The starting design is an 83-residue minibinder that lays its second helix across a bacterial RNA pyrophosphohydrolase.

Target sequence: MNNIEIMKNKLKMRRAVGIILIRDDGLVWTGKRKNGPGVRLDEKNLWQMPQGGIDDGEKPLEAAYRELEEETGTKSAKVLFEHESWFEYELPNELIGKVISGFKGQRQKWFLMKFTGNDSEFNLNKHTPEFDEWMWRDLSTMPNLVVDFKRPLYEKLVKEFTAEIRKNITI

Starting design: PPQAARRAEIARLELEKAALERQEAELERLAASFARRSQSGGGPSGERNLQMADELYELLQRDRDELRRVERQLRAAERRLSQ

Predicted starting complex, target first:
């Protein structure tokens, strides 16, 4: 076991939620993360679905609604499905030495939610902005649009949620 | 005693907040540095610098999410202390 693996064994997994918010036709809500200050960047791999940490004492579903509202501006969602498993990913090894908080990755509880409002409800500037654009997309496109180390996570989300999404299309 | 525990909780949260603010500043600086290097270099080194900048912006997003969590907890703890 090398030094990086020893360091990773001492680090914890951050508890978080993720939200697959679907429209009537089964497309999912996605946001483009804001770039860092001061420098233009290539905009590839900046897309994601809403996600965020679970507060101490907060139930995963409570965190999902809070994160959805904070990141998208809407509370107009109905839970359709909470996946039974937690989804995990770890940080790339080259980033481990830069982590101060003691986390090596995240454990994420994922919820499928039906959007029950109008697109006019989305307001990326309602709180501290996380995204500067949003778009409805086919879930299957997302593994190629996220940051590289999240690709396996999003491939698993496609595998685990596609059938459930299709079951809930109401067009 | 409940008040001493509440003050200790606030003190811990303030230390965590300060650590996250320092990390935020460091991550911002590093991400900007790699982003600038990706713009001045081509080929494999430019692509690697861009990938590193993207990954550092992910860590920055996590850091800011943790800051929001700690700030919510601080406000709650301060309200409990003031009754």
């Amino acid at each position: 076991m090398n030094n990086i693996e020893i360091m990773k064994n001492k680090l914890k997994m951050r508890r978080a939620v993720g939200i697959i918010l679907i429209r009537d036709d089964g497309l999912v809500w996605t946001g483009k993360r804001k770039n860092g200050p001061g420098v233009r960047l290539d905009e590839k791999n900046l897309w994601q679905m809403p996600q965020g940490g679970i507060d101490d004492g907060e139930k995963p579903l409570e965190a999902a609604y809070r994160e959805l509202e904070e990141e998208t501006g809407t509370k107009s969602a109905k839970v359709l499905f909470e996946h039974e498993s937690w989804f995990e990913y770890e940080l790339p090894n080259e980033l481990i030495g830069k982590v101060i908080s003691g986390f090596k990755g995240q454990r994420q509880k994922w919820f499928l939610m039906k959007f029950t409002g109008n697109d006019s409800e989305f307001n990326l500037n309602k709180h501290t902005p996380e995204f500067d654009e949003w778009m409805w997309r086919d879930l299957s496109t997302m593994p190629n649009l996220v940051v590289d180390f999240k690709r396996p996570l999003y491939e698993k989300l496609v595998k685990e949620f596609t059938a459930e999404i299709r079951k809930n299309i109401t067009i | 005693p409940p008040q001493a525990a509440r003050r200790a909780e606030i003190a811990r949260l303030e230390l965590e907040k300060a650590a996250l603010e320092r990390q935020e500043a460091e991550l911002e600086r590093l991400a900007a540095s790699f982003a600038r290097r990706s713009q001045s270099g081509g080929g494999p080194s430019g692509e690697r610098n861009l990938q590193m900048a993207d990954e550092l912006y992910e860590l920055l997003q996590r850091d800011r999410d943790e800051l929001r969590r700690v700030e919510r907890q601080l406000r709650a703890a301060e309200r409990r202390l003031s009754q």

Along that helix, binder Leu56 and Leu59 rest against target Leu95, while a charged stretch from Glu58 to Arg72 forms salt bridges with target residues including Arg14, Arg33, Asp55, Glu70 and Glu130. From the first helix, binder Gln23 reaches target Ile100.

All structures and binding outcomes here are computed, not measured. Each round makes replacements in the binder and compares the variant with the parent sequence, the best design so far.

## Round 1

Does Gln61Leu/Arg72Ala reduce the binder's predicted affinity?

Result: Yes, it seems to decrease. In the parent, Gln61 hydrogen-bonds to target Arg33 and Glu130, and Arg72 forms salt bridges with target Asp55 and Glu70. Neither new side chain can make such bonds, and the variant cannot be placed reliably. Either replacement could be responsible.

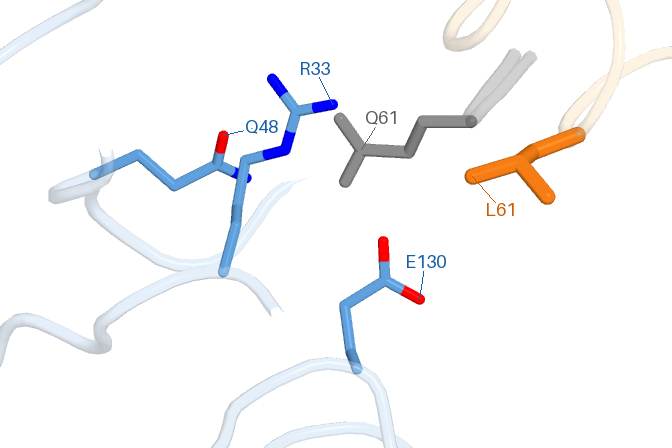
Gln61Leu near target Arg33, Gln48 and Glu130, with the old side chain gray, the new one orange and target residues blue. Only one of the repeated predictions is pictured each time, with dashes for its possible hydrogen bonds; the discussion ignores those that don't recur across predictions.

## Round 2

Would the Glu66Arg variant be expected to bind less well than the parent sequence?

Result: Yes, weaker binding is predicted. Glu66, on the second helix, forms a salt bridge with target Arg14. The variant's position is uncertain, but reversing the charge probably turns attraction into repulsion.

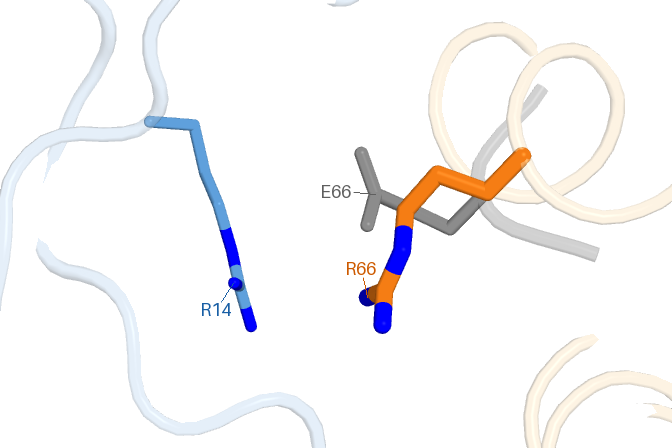
Glu66Arg beside target Arg14.

## Round 3

Is Arg68His expected to keep, gain or lose binding?

Result: It is likely to lose binding. Arg68 pairs with target Glu70 and Glu130. Histidine, shorter and mostly uncharged, is presumably a poor partner for these acids, and no dependable binding arrangement emerges.

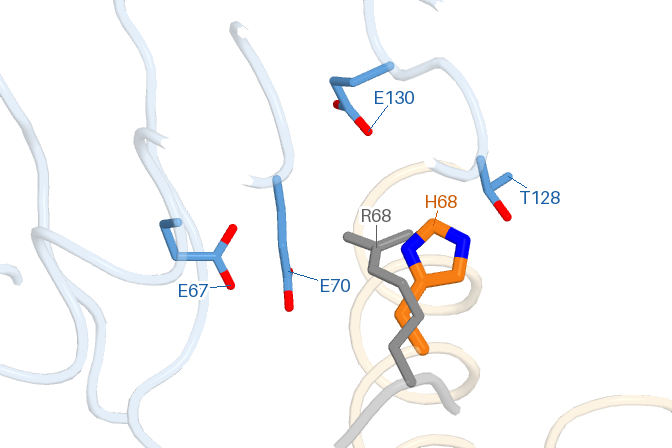
Arg68His with target Glu67, Glu70 and Glu130.

## Round 4

Is predicted binding better after Ala35Leu/Asp65Tyr, or not?

Result: No, it is worse. Ala35, on the first helix, only grazes target Val39, whereas Asp65 forms a salt bridge with target Arg14 and a hydrogen bond to the target's Gly53 backbone. Putting a bulky ring in that polar site is a plausible cause, but the complex is poorly defined and leucine may share the blame.

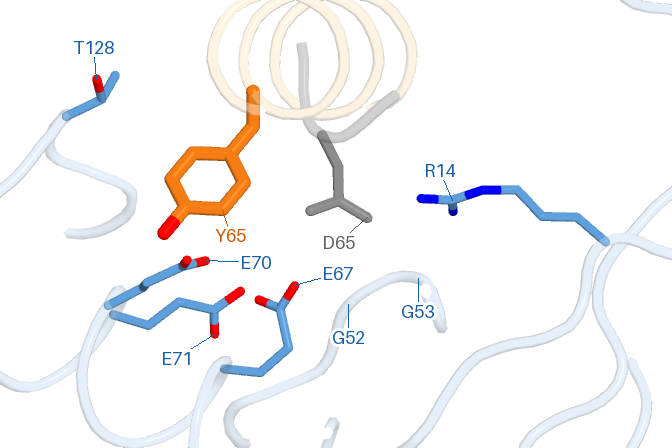
Asp65Tyr near target Arg14, Gly53 and Glu67.

## Round 5

True or false: Leu50Ile would cost the binder some predicted binding.

Result: False; binding is expected to hold. Leu50, on the second helix, has no consistent target contact, and isoleucine merely brushes target Arg40. Binder Gln61 loses its hydrogen bond to target Arg33, while binder Arg62 gains contact with target Gln106. With no net advantage, the parent stays.

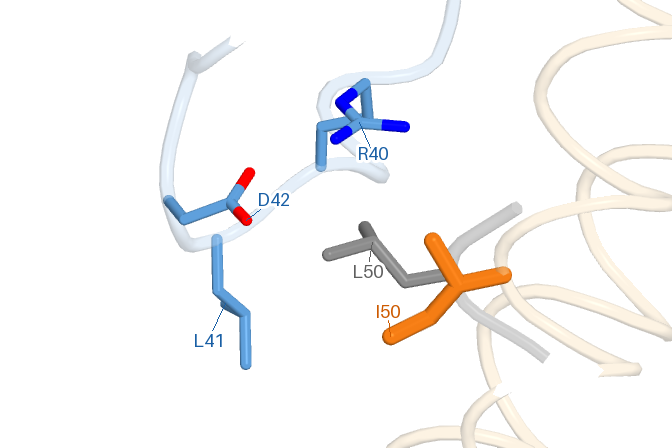
Leu50Ile beside target Arg40, Leu41 and Asp42.

## Round 6

Does Tyr57Val/Asp65His lower the computed affinity?

Result: Yes, it appears to fall. Tyr57 lies against target Arg33, Gly36 and Leu41, a surface that valine is probably too small to cover. Histidine also removes the charge that Asp65 offers target Arg14. The variant has no trustworthy placement, and the two effects cannot be separated.

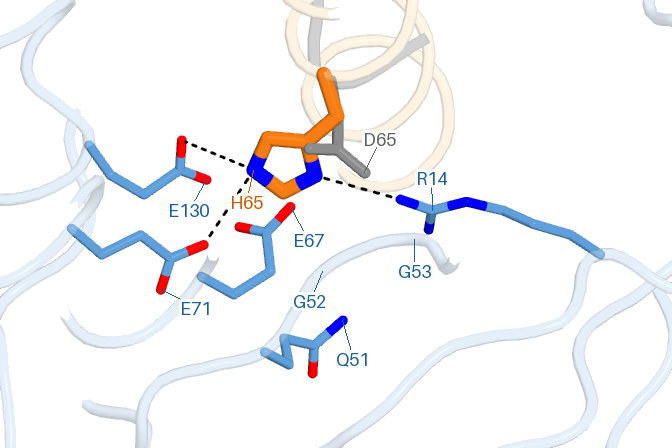
Asp65His near target Arg14, Gly53 and Glu67.

## Round 7

Would weaker binding be expected from Asp54His/Glu58Ala?

Result: No, much better binding is predicted. Asp54 rests against target Val147, whereas His54 nestles against target Leu41, Asn45 and Leu46 and makes a backbone hydrogen bond with target Arg33. Ala58 gives up glutamate's salt bridges to target Arg33 and Lys150, but sits against target Val147 and Phe149.

Closer packing may outweigh the lost charge pairs, although neither replacement can be credited alone. Both enter the parent sequence.

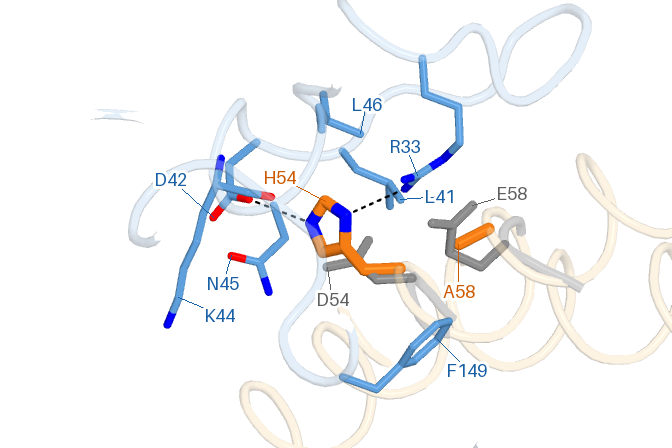
Asp54His/Glu58Ala with target Arg33, Leu41, Asn45, Leu46 and Phe149.

## Round 8

Should His54Val/Leu59Tyr be expected to keep, gain or lose binding?

Result: It is likely to lose a great deal. Valine lacks the ring that His54 sets against target Leu41, Asn45 and Leu46, and tyrosine may crowd the spot where Leu59 meets target Val99. Either could explain why the variant finds no convincing fit.

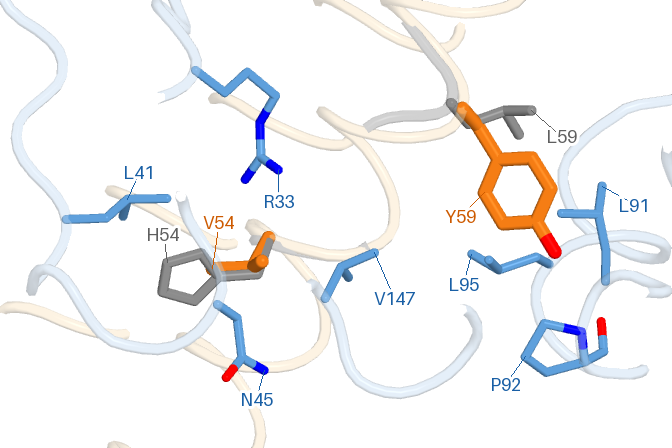
His54Val/Leu59Tyr laid onto the parent's pose, near target Leu41, Asn45, Leu91 and Leu95.

## Round 9

Is computed binding better after Arg69Gln, or not?

Result: No, it is far worse, and the binder's position becomes uncertain. Arg69, late in the second helix, leans on target Asp55. Its positive charge may matter beside that acidic loop, but this modest contact does not explain so large a loss.

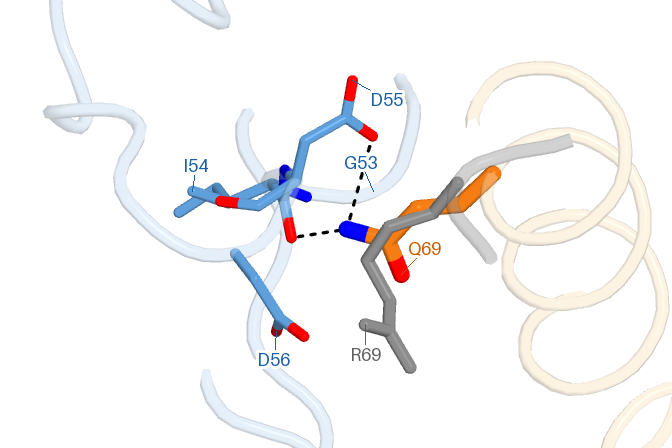
Arg69Gln beside target Ile54, Asp55 and Asp56.

## Round 10

True or false: Gln51Pro/Met52Phe would cost the binder some predicted binding.

Result: True, the predicted loss is large. Gln51 only skims target Asp148, and Met52 rests on target Glu94. Proline may distort the second helix, or rigid phenylalanine may fit less well than flexible methionine. With no reliable model of this complex, both remain possible.

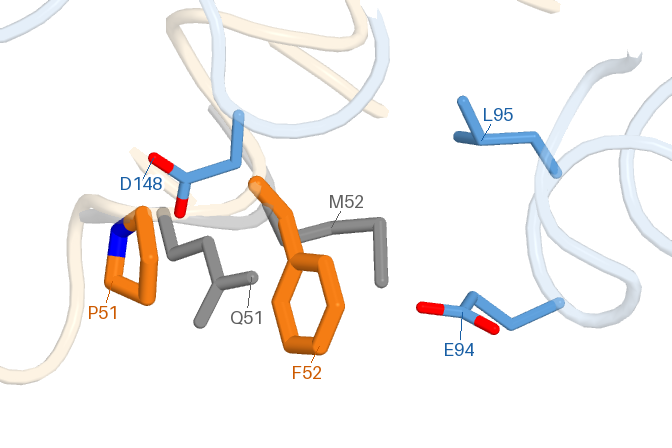
Gln51Pro/Met52Phe laid onto the parent's pose, near target Glu94, Leu95 and Asp148.

## Round 11

Does Arg62Tyr reduce the modelled affinity?

Result: No, it seems to increase. Arg62 lies against target Arg14 and Gln106 and hydrogen-bonds to the target's Phe103 backbone. Tyrosine gives up that bond but presses against Arg14 and Phe103. Removing a positive charge beside the target's arginine probably helps, and Tyr62 joins the parent sequence.

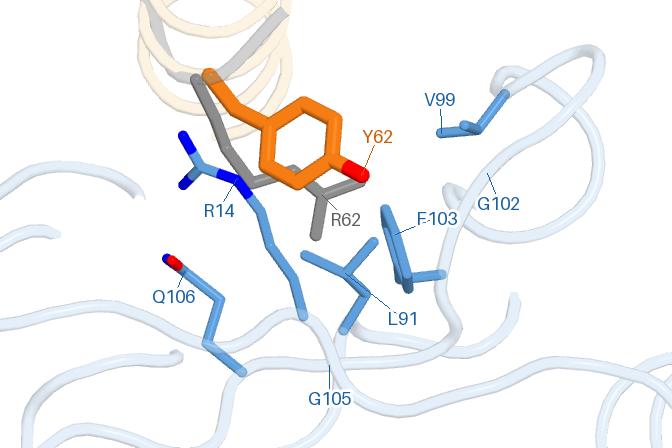
Arg62Tyr with target Arg14, Phe103 and Gln106.

## Round 12

Would the Gln61Lys variant be expected to bind less well than the parent sequence?

Result: Yes, poorer binding is predicted. Gln61 here hydrogen-bonds to target Gln48 and Glu130. Lysine instead forms salt bridges with target Glu71 and Glu130, but binder Asp65 loses its links to target Arg14 and Gly53. The new charge pairs apparently fail to make up for that disturbance.

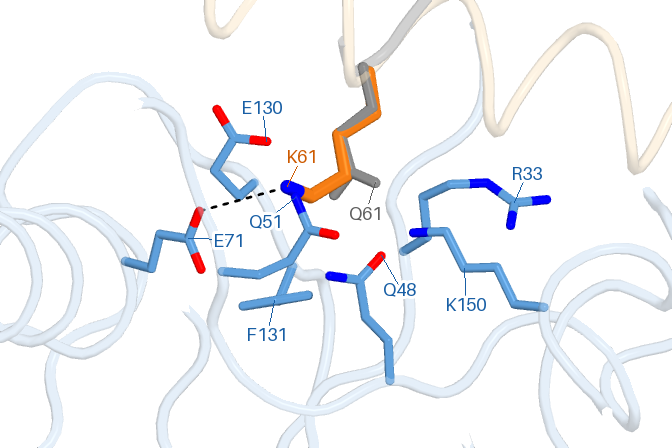
Gln61Lys among target Arg33, Gln48, Glu71 and Glu130.

## Round 13

Is Ala35Gln expected to keep, gain or lose binding?

Result: A loss is likely. Alanine makes only glancing contact with target Val39 and Leu41. Glutamine packs against both and hydrogen-bonds to the target's Arg40 backbone, while binder Gln39 loses its own bond to that backbone. Other contacts shift both ways, leaving the decline without a clear explanation.

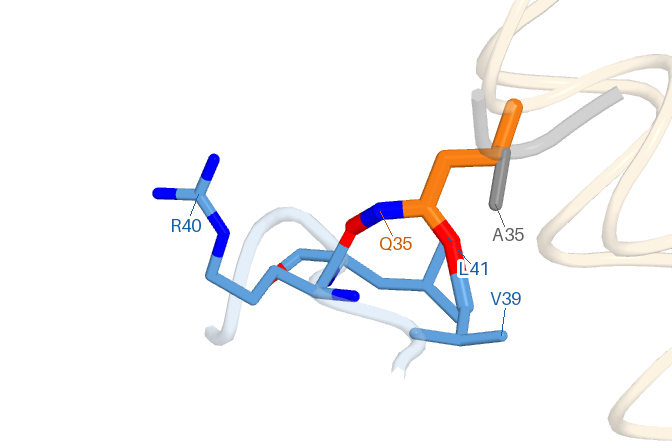
Ala35Gln beside target Val39, Arg40 and Leu41.

## Round 14

Is predicted binding better after Glu55Tyr, or not?

Result: Not better; it is about the same. Glu55 touches target Leu95 and Phe149 and sits near the like charge of target Glu94. Tyrosine removes that charge, extends to target Pro92 and Val147, and hydrogen-bonds to target Asp148. The contacts do not reveal why this brings no gain, and the parent keeps Glu55.

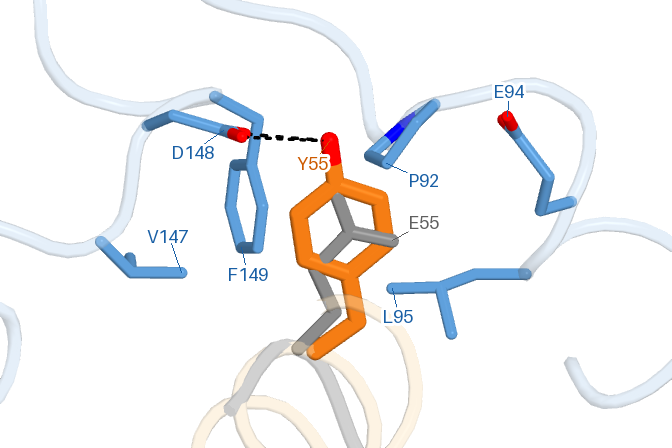
Glu55Tyr with target Pro92, Leu95, Val147, Asp148 and Phe149.

## Round 15

True or false: Asp65Glu would cost the binder some predicted binding.

Result: True, some is expected to be lost. Glutamate keeps the salt bridge to target Arg14 but lacks aspartate's hydrogen bond to the target's Gly53 backbone. Both sit close to target glutamates. Length as well as charge seems to matter here, consistent with the poorer outcomes of the pairs containing Tyr65 or His65.

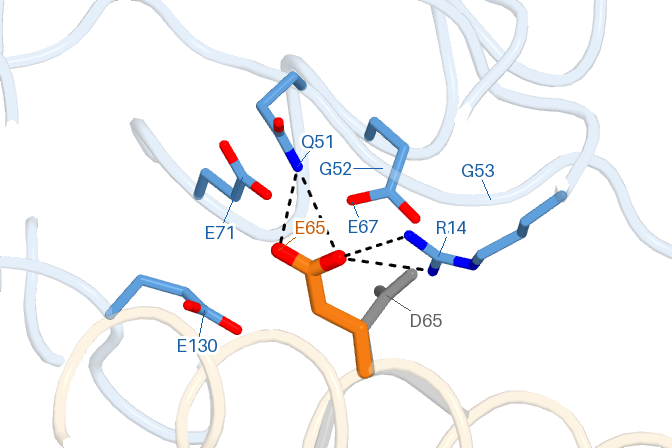
Asp65Glu near target Arg14, Gly53, Glu71 and Glu130.

## Round 16

Does Tyr62Asp lower the predicted affinity?

Result: No, it appears to rise. Aspartate gives up tyrosine's contact with target Phe103, but forms a salt bridge with target Arg14 and hydrogen bonds to target Gln51 and Gln106. The progression from positive to neutral to negative at this position suggests that complementing Arg14 matters more than bulk. Asp62 is carried forward.

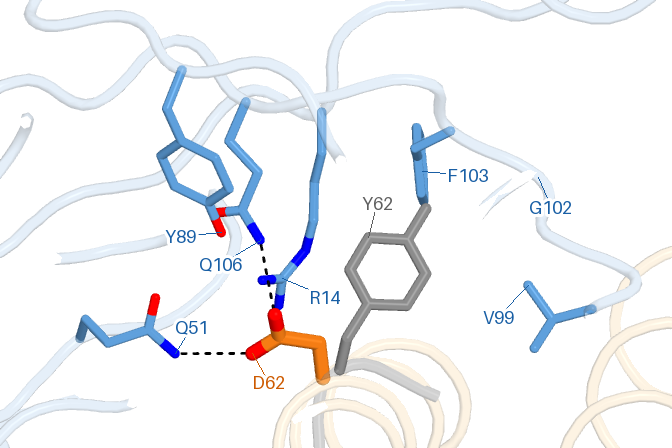
Tyr62Asp with target Arg14, Gln51, Phe103 and Gln106.

## Round 17

Would weaker binding be expected from Glu28Leu?

Result: No, comparable binding is predicted. Glu28, on the first helix, just brushes target Pro37, and leucine makes no lasting contact. The position is probably too peripheral to matter much, and the parent is unchanged.

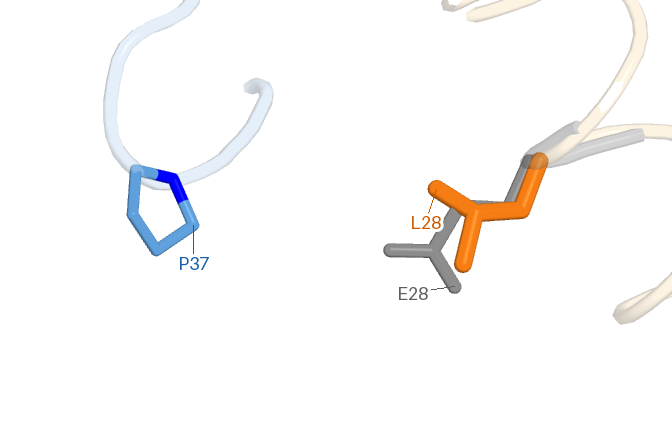
Glu28Leu near target Pro37.

## Round 18

Should Gln23Asn be expected to keep, gain or lose binding?

Result: It is likely to keep it. Gln23 rests on target Ile100, whereas the shorter asparagine hydrogen-bonds to the target's Ser101 backbone. One small contact seems to stand in for another, and the parent keeps Gln23.

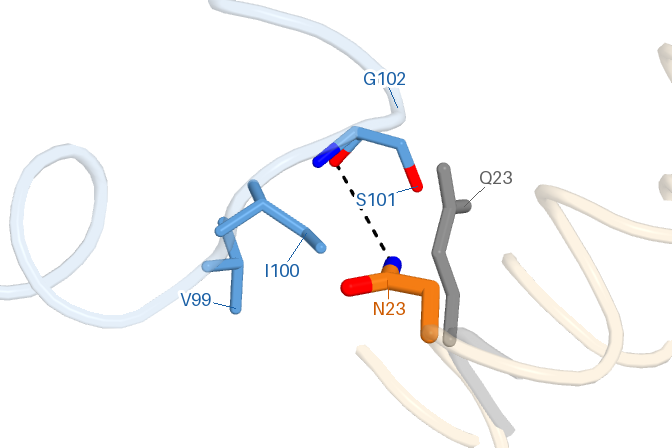
Gln23Asn beside target Ile100 and Ser101.

## What the target favors

The best design comes from round 16 and differs from the start by Asp54His/Glu58Ala/Arg62Asp. It is predicted to bind far better, and its interface is modelled with confidence.

Final design: PPQAARRAEIARLELEKAALERQEAELERLAASFARRSQSGGGPSGERNLQMAHELYALLQDDRDELRRVERQLRAAERRLSQ

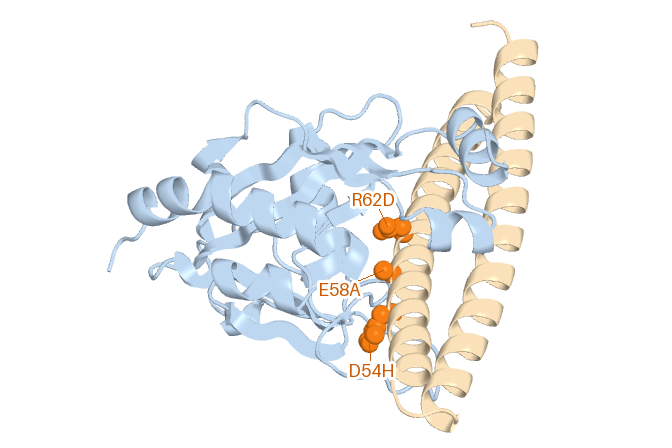
The whole final complex, with the target pale blue, the binder pale orange and side chains that differ from the start as orange spheres.

The predictions favor a second helix that packs closely along its early turns and matches the target's charges farther on. Binder His54 against target Leu41, Asn45 and Leu46 is favored together with a small Ala58 against target Val147 and Phe149. Binder Tyr57 covers target Val39 and Leu41, and Leu56 and Leu59 meet target Leu95, though none of these is tested alone.

Around target Arg14, the predictions favor acids at binder positions 62, 65 and 66, with the shorter aspartate preferred at 65. They favor neutral, hydrogen-bonding Gln61 between target Gln48 and Glu130, and arginines at 68 and 69 facing target Glu130 and Asp55. Binder Arg72 also pairs with target Asp55 and Glu70, but its separate contribution is unknown. Binder positions 23, 28, 50 and 55 tolerate the replacements tried.

The predictions argue against positive charge beside target Arg14, longer side chains at binder position 65, lysine at 61, glutamine at 35 and, less certainly, proline within the second helix. Extra contacts alone do not ensure better predicted binding, especially when existing ones are displaced.